Interviewer: Our target is the negative regulator of genetic competence, sporulation and motility from Lactonifactor, possibly just one domain of it. The binder is a nanobody. Here are both chains, numbered sequentially from the first residue shown.

Target sequence: MKVEKINDSQFLWSLDKNDFVENQLKLQDFLLGTTKVQTLFQRALEMAEEDFQFQVEGYLLYCQLTEMSEEKVSFAITKKKQLAENQQLPENIIEPGQDLFLLYRFESLDDVIHASRILNGRVQVVNSLYQVDNQYYILADPDTDNEQQMNTCGIVWTEFAPLKAISRAQKAYMEEHHDCIIAEHAMETLAKL

Starting nanobody sequence: QVQLVESGGGLVQAGGSLRLSCAASGSISSINSMGWYRQAPGKQRELVAVISSDGDTDYADSVEGRSTISSDNAKNTVYLQLSSLKPEDTAVYYCNALEVINRPRGEWVVYWGQGTQVTVSS

In silico complex, binder last:
């Protein structure tokens, strides 16, 4: 596994297929934050402290999943000063999880249809299908109120498509500049075909 | 916000035992796991033990067979029992807690305590 400095408050933590085999990891382990993932996270912190003096004592750390596929999993790790009382966060600090949407890149429409049939159209998460050039994208708006449904969808979608987290601005760009083939209920719609 | 408070550190003779406690307080909604780490003088911080919300545990090789991590969910407290203590177990012991904020997006928050000193004398 690998650590790369982003800035003084953030680093990138990356695991590859060899890490998955050596540690007997499934992609869902990263979504659930299992004991195995926490142990590897501590090693990543030690590597970051050693390689670029990333000090963590007394700081709050945010671990944000940024990429997930069968080949690679990546996290952005952000340190924030612990709030002692009702202190407000600095305005210029990067806020983990704010306005993040999930983008799944499928190689073909057949793969999207296959995923929809596995889910049997029982998807309550807002999911839209876009075509950009010769590739197909499922854009998901995560729903924290339906965690189980999100986990089921994520497991199925990552079998076919690498995941990338995008900002609200990137989402707006996609909505403005690319063809939305099926809005909001793509999985359900495709399963009825 | 989650706050973590460690207790139970102190001076103990080699071969002795010690029980460390970590109490979590504040707005606790979905703590996924809690763990114990230690940092000896001049060394890197290392994992000691982790317990997940489903009861799975993991131990560092250096303390396996000499330590037990357990939880009391009613008190939001995690315990680390150390036995057969050696001078090389002397360190500041930190607890942490992982809270999953947005499970579908894989967003976590890690809280750290301020640490409790354990000193093992010969």
């Amino acid at each position: 596994m690998k650590v790369e400095k982003i800035n003084d408050s953030q680093f990138l933590w990356s695991l590859d297929k060899n890490d998955f085999v050596e540690n007997q990891l499934k992609l869902q382990d990263f979504l659930l934050g299992t004991t195995k993932v926490q142990t590897l996270f501590q090693r990543a912190l030690e590597m970051a402290e050693e390689d670029f003096q990333f000090q963590v004592e007394g700081y709050l750390l945010y671990c944000q999943l940024t990429e997930m596929s069968e080949e690679k999993v990546s996290f952005a790790i952000t340190k924030k000063k612990q709030l002692a009382e009702n202190q407000q966060l600095p305005e210029n600090i990067i806020e983990p999880g704010q306005d993040l949407f999930l983008l799944y890149r499928f190689e073909s429409l057949d793969d999207v249809i296959h995923a929809s049939r596995i889910l049997n159209g029982r998807v309550q998460v807002v999911n839209s299908l876009y075509q950009v050039d010769n590739q197909y994208y499922i854009l998901a708006d995560p729903d924290t109120d339906n965690e189980q449904q999100m986990n089921t969808c994520g497991i199925v979608w990552t079998e076919f498509a690498p995941l990338k987290a995008i900002s609200r601005a990137q989402k707006a760009y996609m909505e403005e500049h690319h063809d939305c083939i099926i809005a909001e209920h793509a999985m359900e719609t495709l399963a009825k075909l | 916000q989650v706050q973590l408070v460690e207790s139970g550190g102190g001076l103990v003779q080699a071969g002795g035992s010690l029980r460390l406690s970590c109490a979590a307080s504040g707005s606790i909604s979905s703590i996924n796991s809690m763990g114990w780490y230690r940092q000896a003088p001049g060394k890197q911080r290392e994992l000691v033990a982790v317990i997940s919300s489903d009861g799975d545990t993991d131990y560092a090789d250096s303390v396996e067979g000499r330590s037990t991590i357990s939880s009391d969910n009613a008190k939001n407290t995690v315990y680390l029992q150390l036995s057969s203590l050696k001078p090389e177990d002397t360190a500041v012991y930190y607890c942490n807690a992982l809270e999953v904020i947005n499970r579908p997006r894989g967003e976590w928050v890690v809280y750290w305590g301020q640490g409790t000193q354990v000193t093992v004398s010969s």

How does the starting design sit?

Designer: Mostly on its third loop, CDR3. That loop runs alongside a target strand, with backbone hydrogen bonds pairing the binder's Gly106, Trp108 and Val110 with the target's Leu65, Cys63 and Leu61. Trp108 also lies against the target's Gly33, Val37, Cys63 and Phe75. CDR1 and CDR2 cover the target around Leu32 to Gln38, and the framework's Arg45 forms a salt bridge with the target's Glu57. Every structure here, and every verdict on binding, is computed; nothing has been tested at the bench.

Interviewer: The first mutant changes CDR1: serine 33 to glutamine. Does it leave binding intact?

Designer: Yes, serine 33 to glutamine leaves predicted binding essentially untouched, so the reference stays. Ser33 hydrogen-bonds to the target's Gln38; Gln33 rests against that same residue instead. My inference is that one polar side chain simply stands in for another.

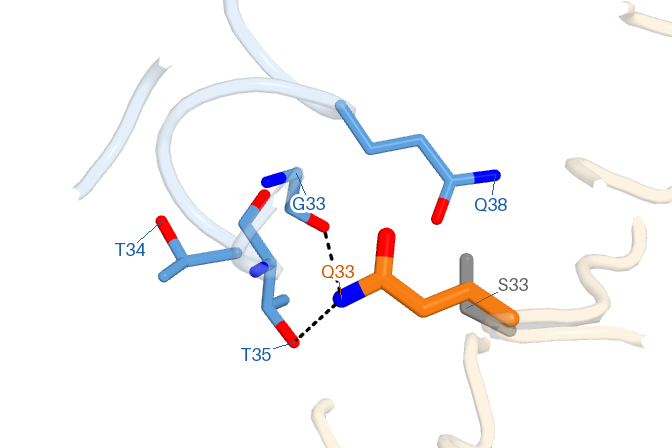
Serine 33 to glutamine, with the old side chain in gray, the new one in orange and the target's Gly33, Thr34, Thr35 and Gln38 in blue. Dashes in these pictures mark polar contacts in a single prediction; some don't hold up in repeat predictions, and the text doesn't count them.

Interviewer: Next, two CDR3 replacements together: glycine 106 to aspartate and valine 110 to aspartate. What is the net effect?

Designer: With both aspartates in place, a large predicted loss in binding; the reference stays. In the reference, Gly106 offers only its backbone pairing with the target's Leu65, while Val110 pairs with Leu61 and packs against Phe41. The mutant has no pose reliable enough to read new contacts from. A charge facing greasy Phe41 is a likely problem, but the pair can't be separated.

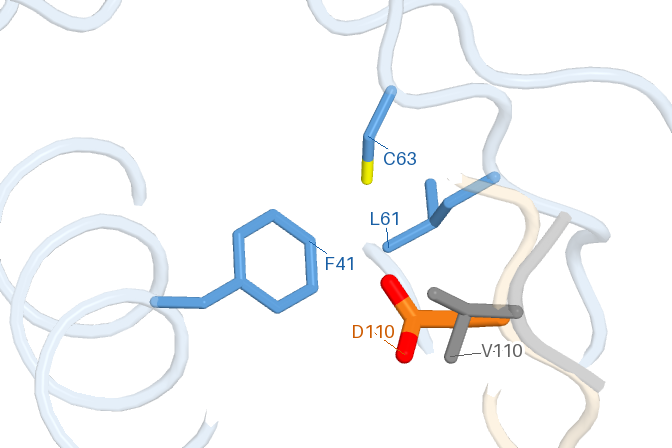
Valine 110 to aspartate, the variant laid onto the earlier design's pose, with the target's Phe41, Leu61 and Cys63.

Interviewer: Now valine 50 to threonine in CDR2, with tryptophan 108 to valine in CDR3. Better, worse or tie?

Designer: Much worse, by prediction, for threonine 50 and valine 108 together, and the reference holds. Val50 touches the target's Thr35. Trp108 covers Gly33, Val37, Cys63 and Phe75. Again the mutant's pose is too uncertain to interpret. Valine is far smaller than tryptophan and has no ring, so lost coverage is a plausible cause, though Val50 changes too.

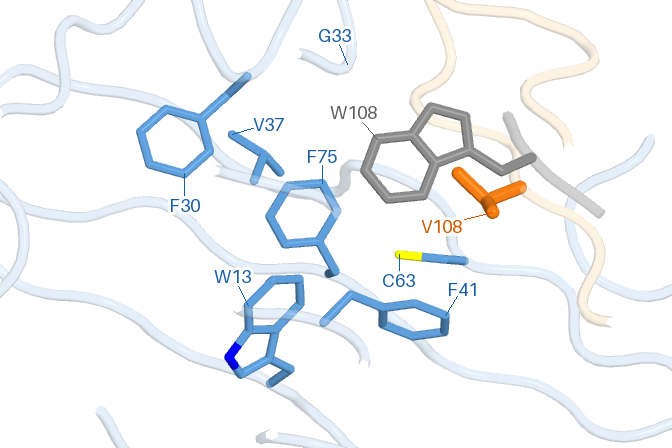
Tryptophan 108 to valine, with the target's Trp13, Phe30, Gly33, Val37, Phe41, Cys63 and Phe75.

Interviewer: A single CDR3 replacement next: proline 104 to lysine. Does binding survive?

Designer: Yes, and proline 104 to lysine is predicted to improve it, so this mutant becomes the reference. Pro104 only packs against the target's Met150. Lys104 forms a salt bridge with Asp141, pairs backbone to backbone with Leu100 and rests on Thr144. The opposite charges probably help, even though a hydrogen bond from the binder's Asn32 to the target's Gly33 disappears.

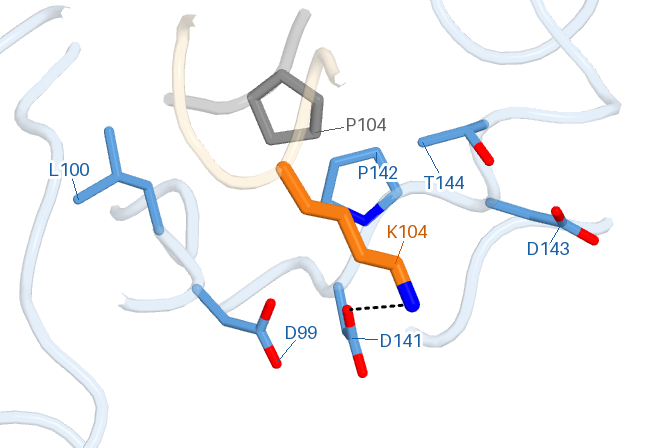
Proline 104 to lysine, the old binder laid onto the new pose, with the target's Asp99, Leu100, Asp141, Pro142, Asp143 and Thr144.

Interviewer: With Lys104 kept, asparagine 102 to tyrosine, also in CDR3. The net effect?

Designer: Asparagine 102 to tyrosine brings a predicted net loss, so it isn't carried forward. Neither side chain has a steady contact with the target. The losses are elsewhere: Val50 leaves Gln38, Ile101 leaves Tyr62 and Arg105 leaves Gly97. The bulkier ring may disturb the loop, but the contacts don't show how.

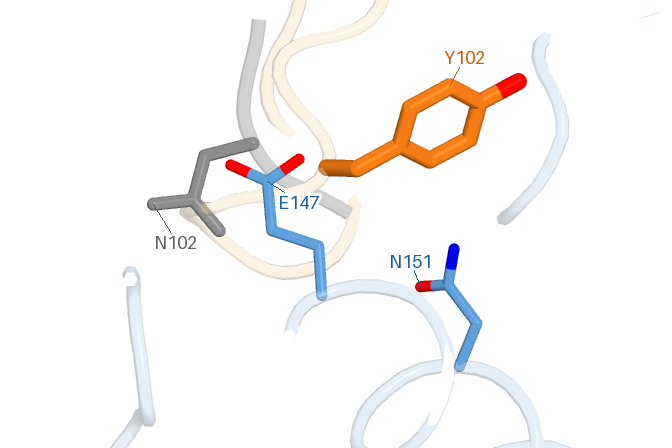
Asparagine 102 to tyrosine, the old binder laid onto the new pose, with the target's Glu147 and Asn151.

Interviewer: Two more in CDR3: arginine 103 to leucine and glutamate 107 to arginine. How would you tag that mutant?

Designer: Far worse, as modelled, with leucine 103 and arginine 107 together; the reference stands. Arg103 has a salt bridge with the target's Glu147, and Glu107 hydrogen-bonds to Tyr62 and Gln64. The mutant yields no trustworthy pose. Both replacements discard a charge that has a partner, a reasonable suspicion, but this mutant can't apportion the damage.

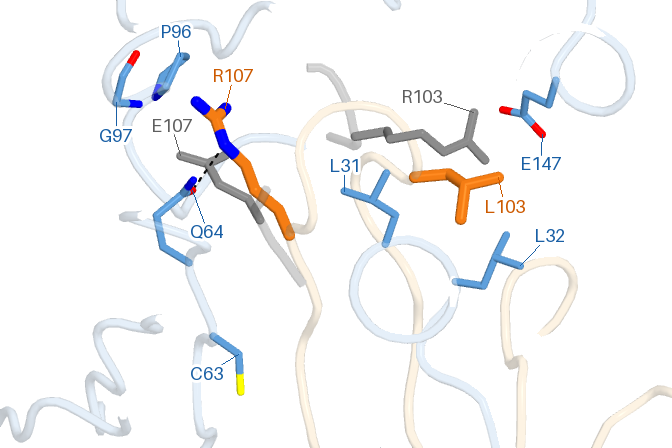
Glutamate 107 to arginine and arginine 103 to leucine, with the target's Leu31, Leu32, Cys63, Gln64, Pro96, Gly97 and Glu147.

Interviewer: Then glycine 35 to leucine in CDR1 with arginine 105 to histidine in CDR3. Is binding left intact?

Designer: Yes, leucine 35 and histidine 105 together leave it about level in the predictions, and the reference is unchanged. Gly35 only grazes the target's Gln38, whereas Leu35 packs on it. Arg105 lies on Gly97 and Gln98; His105 keeps Gln98 and adds a hydrogen bond to Asp99. Ile101 loses Tyr62, so gains and losses may roughly cancel.

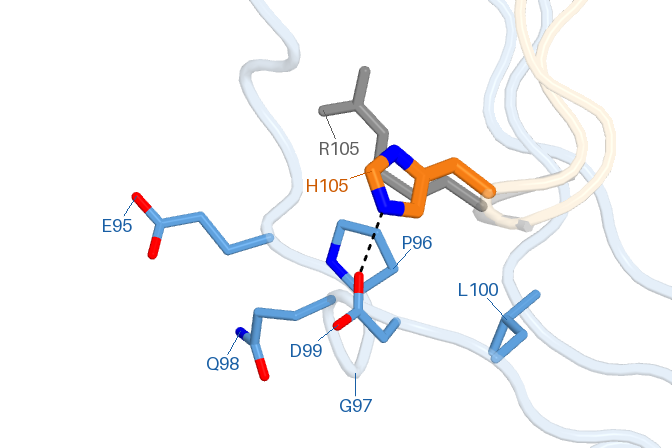
Arginine 105 to histidine, with the target's Glu95, Pro96, Gly97, Gln98, Asp99 and Leu100.

Interviewer: Glutamate 107 comes up again, alone this time, to aspartate. What happens?

Designer: Glutamate 107 to aspartate gives a predicted net loss, and the reference stays. Glu107 hydrogen-bonds to the target's Tyr62 and Gln64 and packs on both. Asp107 makes only glancing contact with Cys63, Gln64, Leu65 and Gly97. The charge is the same but the side chain is shorter, so reach is the likely issue.

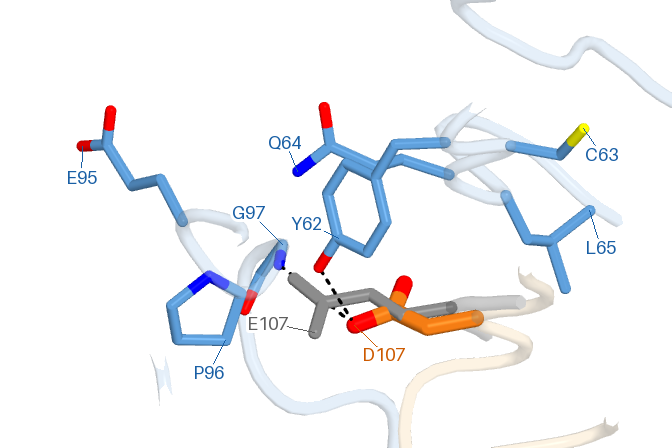
Glutamate 107 to aspartate, with the target's Tyr62, Cys63, Gln64, Leu65, Glu95, Pro96 and Gly97.

Interviewer: Back to position 106, now glycine to leucine. Better, worse or tie?

Designer: Better: glycine 106 to leucine is predicted to strengthen binding and becomes the reference. Gly106 has only its backbone pairing with Leu65. Leu106 packs among the target's Phe30, Leu31, Leu65 and Leu100, a greasy patch that should welcome a greasy side chain. The salt bridge between Arg103 and Glu147 goes, yet the mutant still comes out ahead.

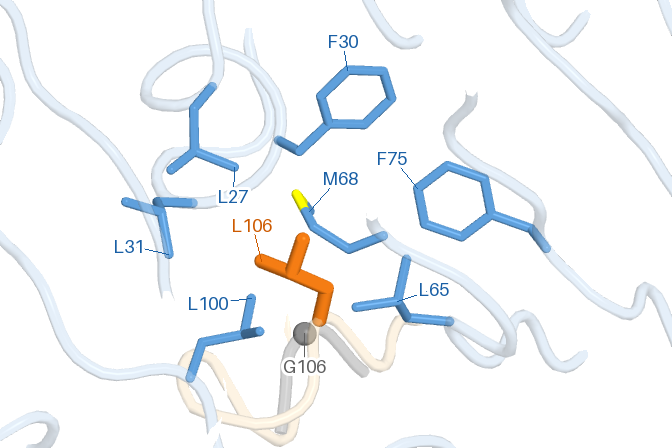
Glycine 106 to leucine, with the target's Leu27, Phe30, Leu31, Leu65, Met68, Phe75 and Leu100.

Interviewer: And from that new reference, leucine 106 to proline?

Designer: Leucine 106 to proline leaves binding badly impaired, according to the model, so Leu106 stays. Pro106 still touches the target's Leu31 and Leu65, and has a backbone hydrogen bond with Leu65, but loses Phe30 and Leu100. In CDR1, Asn32 and Ser33 also lose contacts with the target's Leu32 and Gly33. Proline's smaller side chain probably fills the patch less well.

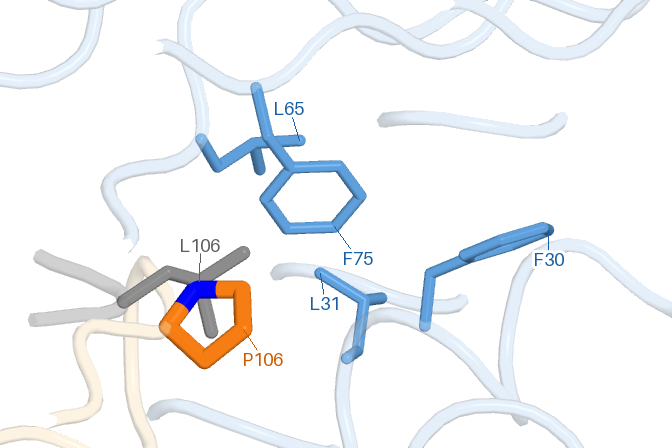
Leucine 106 to proline, the old binder laid onto the new pose, with the target's Phe30, Leu31, Leu65 and Phe75.

Interviewer: Position 107 once more: glutamate to tyrosine. The net effect?

Designer: A large net loss is predicted for glutamate 107 to tyrosine; the reference is kept. Glu107 hydrogen-bonds to Tyr62 and packs on Gln64. Tyr107 keeps Gln64 and gains Pro96 and Gly97, including a hydrogen bond to Gly97's backbone, but gives up the Tyr62 bond. The new contacts apparently don't repay losing the acid, and CDR1 loses contacts too.

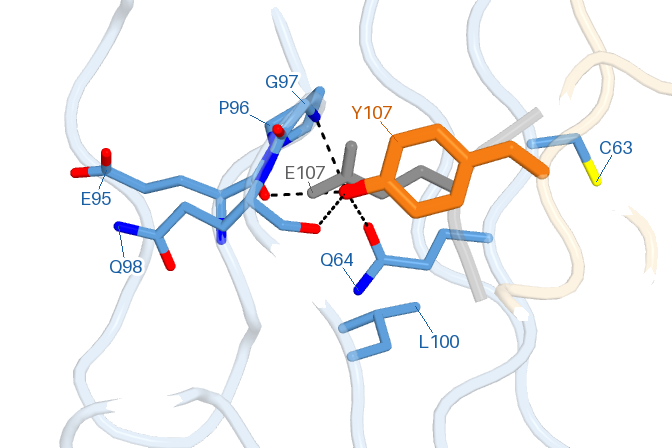
Glutamate 107 to tyrosine, with the target's Cys63, Gln64, Glu95, Pro96, Gly97, Gln98 and Leu100.

Interviewer: Over to CDR2, with serine 52 to glutamine. How do you tag it?

Designer: Worse, on the predictions, for serine 52 to glutamine; no change of reference. Ser52 barely reaches the target's Thr35. Gln52 packs on Thr34 and hydrogen-bonds to Thr35's backbone, and the salt bridge between Arg103 and Glu147 returns. Only Asn32's packing on Gly33 is listed as lost, so the contacts don't explain this result.

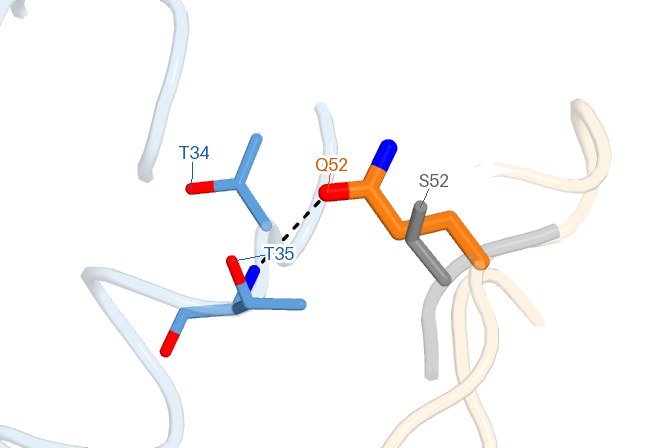
Serine 52 to glutamine, with the target's Thr34 and Thr35.

Interviewer: Two aromatic positions in CDR3 now: tryptophan 108 to phenylalanine and tyrosine 111 to phenylalanine. Does binding hold?

Designer: Yes, and the two phenylalanines together are predicted to improve it greatly; this mutant is the new reference. Trp108 touches the target's Trp13, Phe30, Cys63 and Phe75. Phe108 keeps Cys63, Phe75 and the backbone pairing, but drops the other two. Residue 111 packs on Leu60 before and after. Both positions stay aromatic, which fits these greasy neighbours, but the contacts don't account for so large a gain or say which replacement drives it.

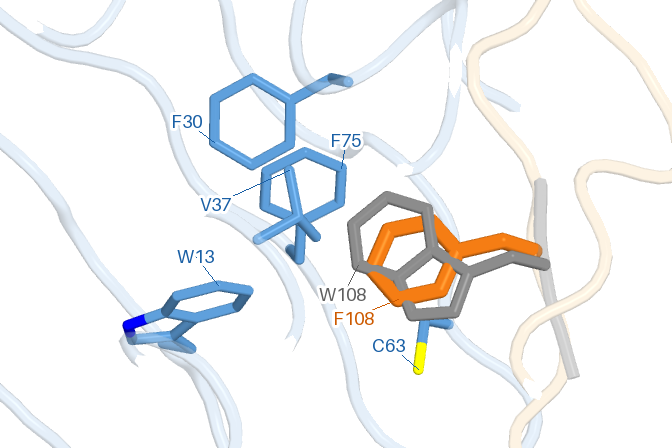
Tryptophan 108 to phenylalanine, with the target's Trp13, Phe30, Val37, Cys63 and Phe75.

Interviewer: From there, glycine 35 to asparagine in CDR1 with valine 110 to methionine in CDR3?

Designer: Asparagine 35 with methionine 110 produces a large net loss in the predictions, and the reference remains. Residue 35 only brushes Gln38 either way. Met110 keeps Val110's packing on Phe41 and pairing with Leu61, and even adds packing on Leu61. Ser33 loses its bond to Gly33's backbone, but nothing listed clearly explains a drop this size, or assigns it to either replacement.

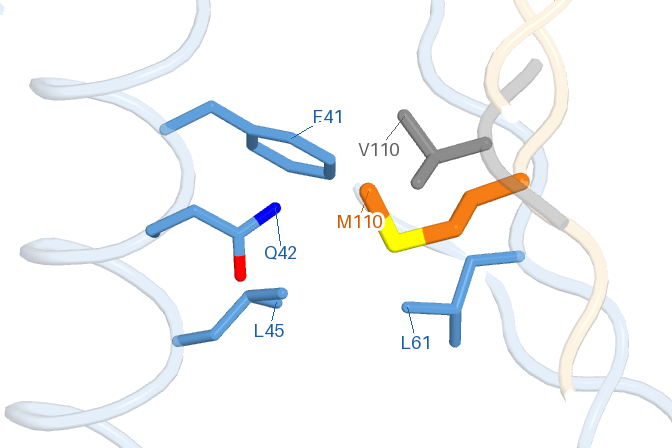
Valine 110 to methionine, with the target's Phe41, Gln42, Leu45 and Leu61.

Interviewer: Finally, two in CDR2: aspartate 54 to glutamate and aspartate 56 to leucine. Better, worse or tie?

Designer: Worse, as computed, for glutamate 54 and leucine 56 together, so the reference stands. Asp54 has no steady contact, and Glu54 barely meets the target's Asn151. Asp56 hydrogen-bonds to Thr35, which Leu56 can only graze. Losing that polar partner may matter, though the two replacements aren't separated.

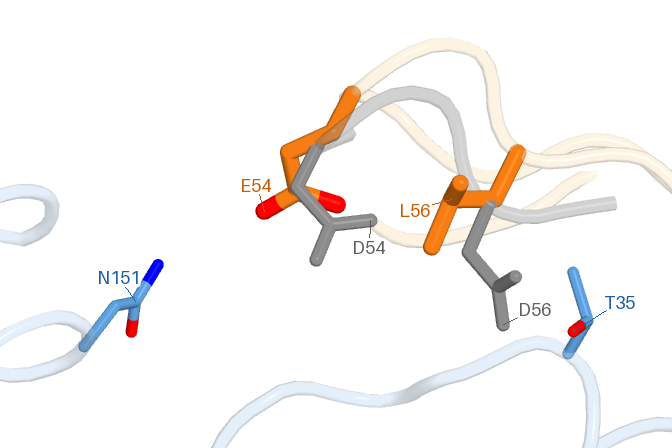
Aspartate 56 to leucine and aspartate 54 to glutamate, with the target's Thr35 and Asn151.

Interviewer: So which design finishes on top?

Designer: The one with Lys104, Leu106, Phe108 and Phe111, predicted to bind far better than the start.

Final nanobody sequence: QVQLVESGGGLVQAGGSLRLSCAASGSISSINSMGWYRQAPGKQRELVAVISSDGDTDYADSVEGRSTISSDNAKNTVYLQLSSLKPEDTAVYYCNALEVINRKRLEFVVFWGQGTQVTVSS

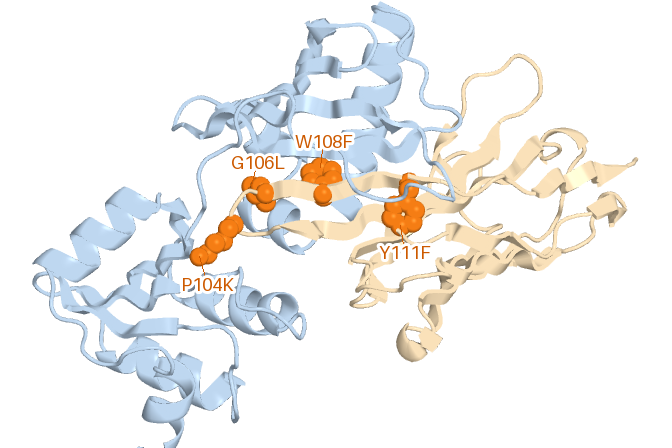
The whole final complex, target pale blue and binder pale orange, with the side chains that differ from the start as orange spheres.

Interviewer: What does this target want from a binder?

Designer: The predictions favor a CDR3 that pairs with the target's strand from Leu60 to Leu65 and suits each neighbour. At 106 they favor leucine, which fills the patch around Phe30, Leu31, Leu65 and Leu100; glycine leaves it empty, and proline does much worse. At 107 they favor glutamate: aspartate is too short, tyrosine fares badly, and arginine fails in company with another change. At 104, lysine suits the acidic Asp141.

At 108 and 111, phenylalanine looks best, but only as a pair; valine at 108 fails alongside a change at 50. Val110 is best left alone, since aspartate and methionine both sit in much weaker mutants, each with a second change. Asn102 and Ser52 also look worth keeping, for reasons the contacts don't reveal.

Around the target's Thr35 and Gln38, small polar contacts seem to suffice. Position 33 tolerates serine or glutamine, and Asp56 is the safer choice, with some doubt because 54 changes with it. Above all, avoid charge against Phe41, and don't judge a replacement by counting new contacts: glutamine 52 and tyrosine 107 both gain some and are still predicted to bind worse.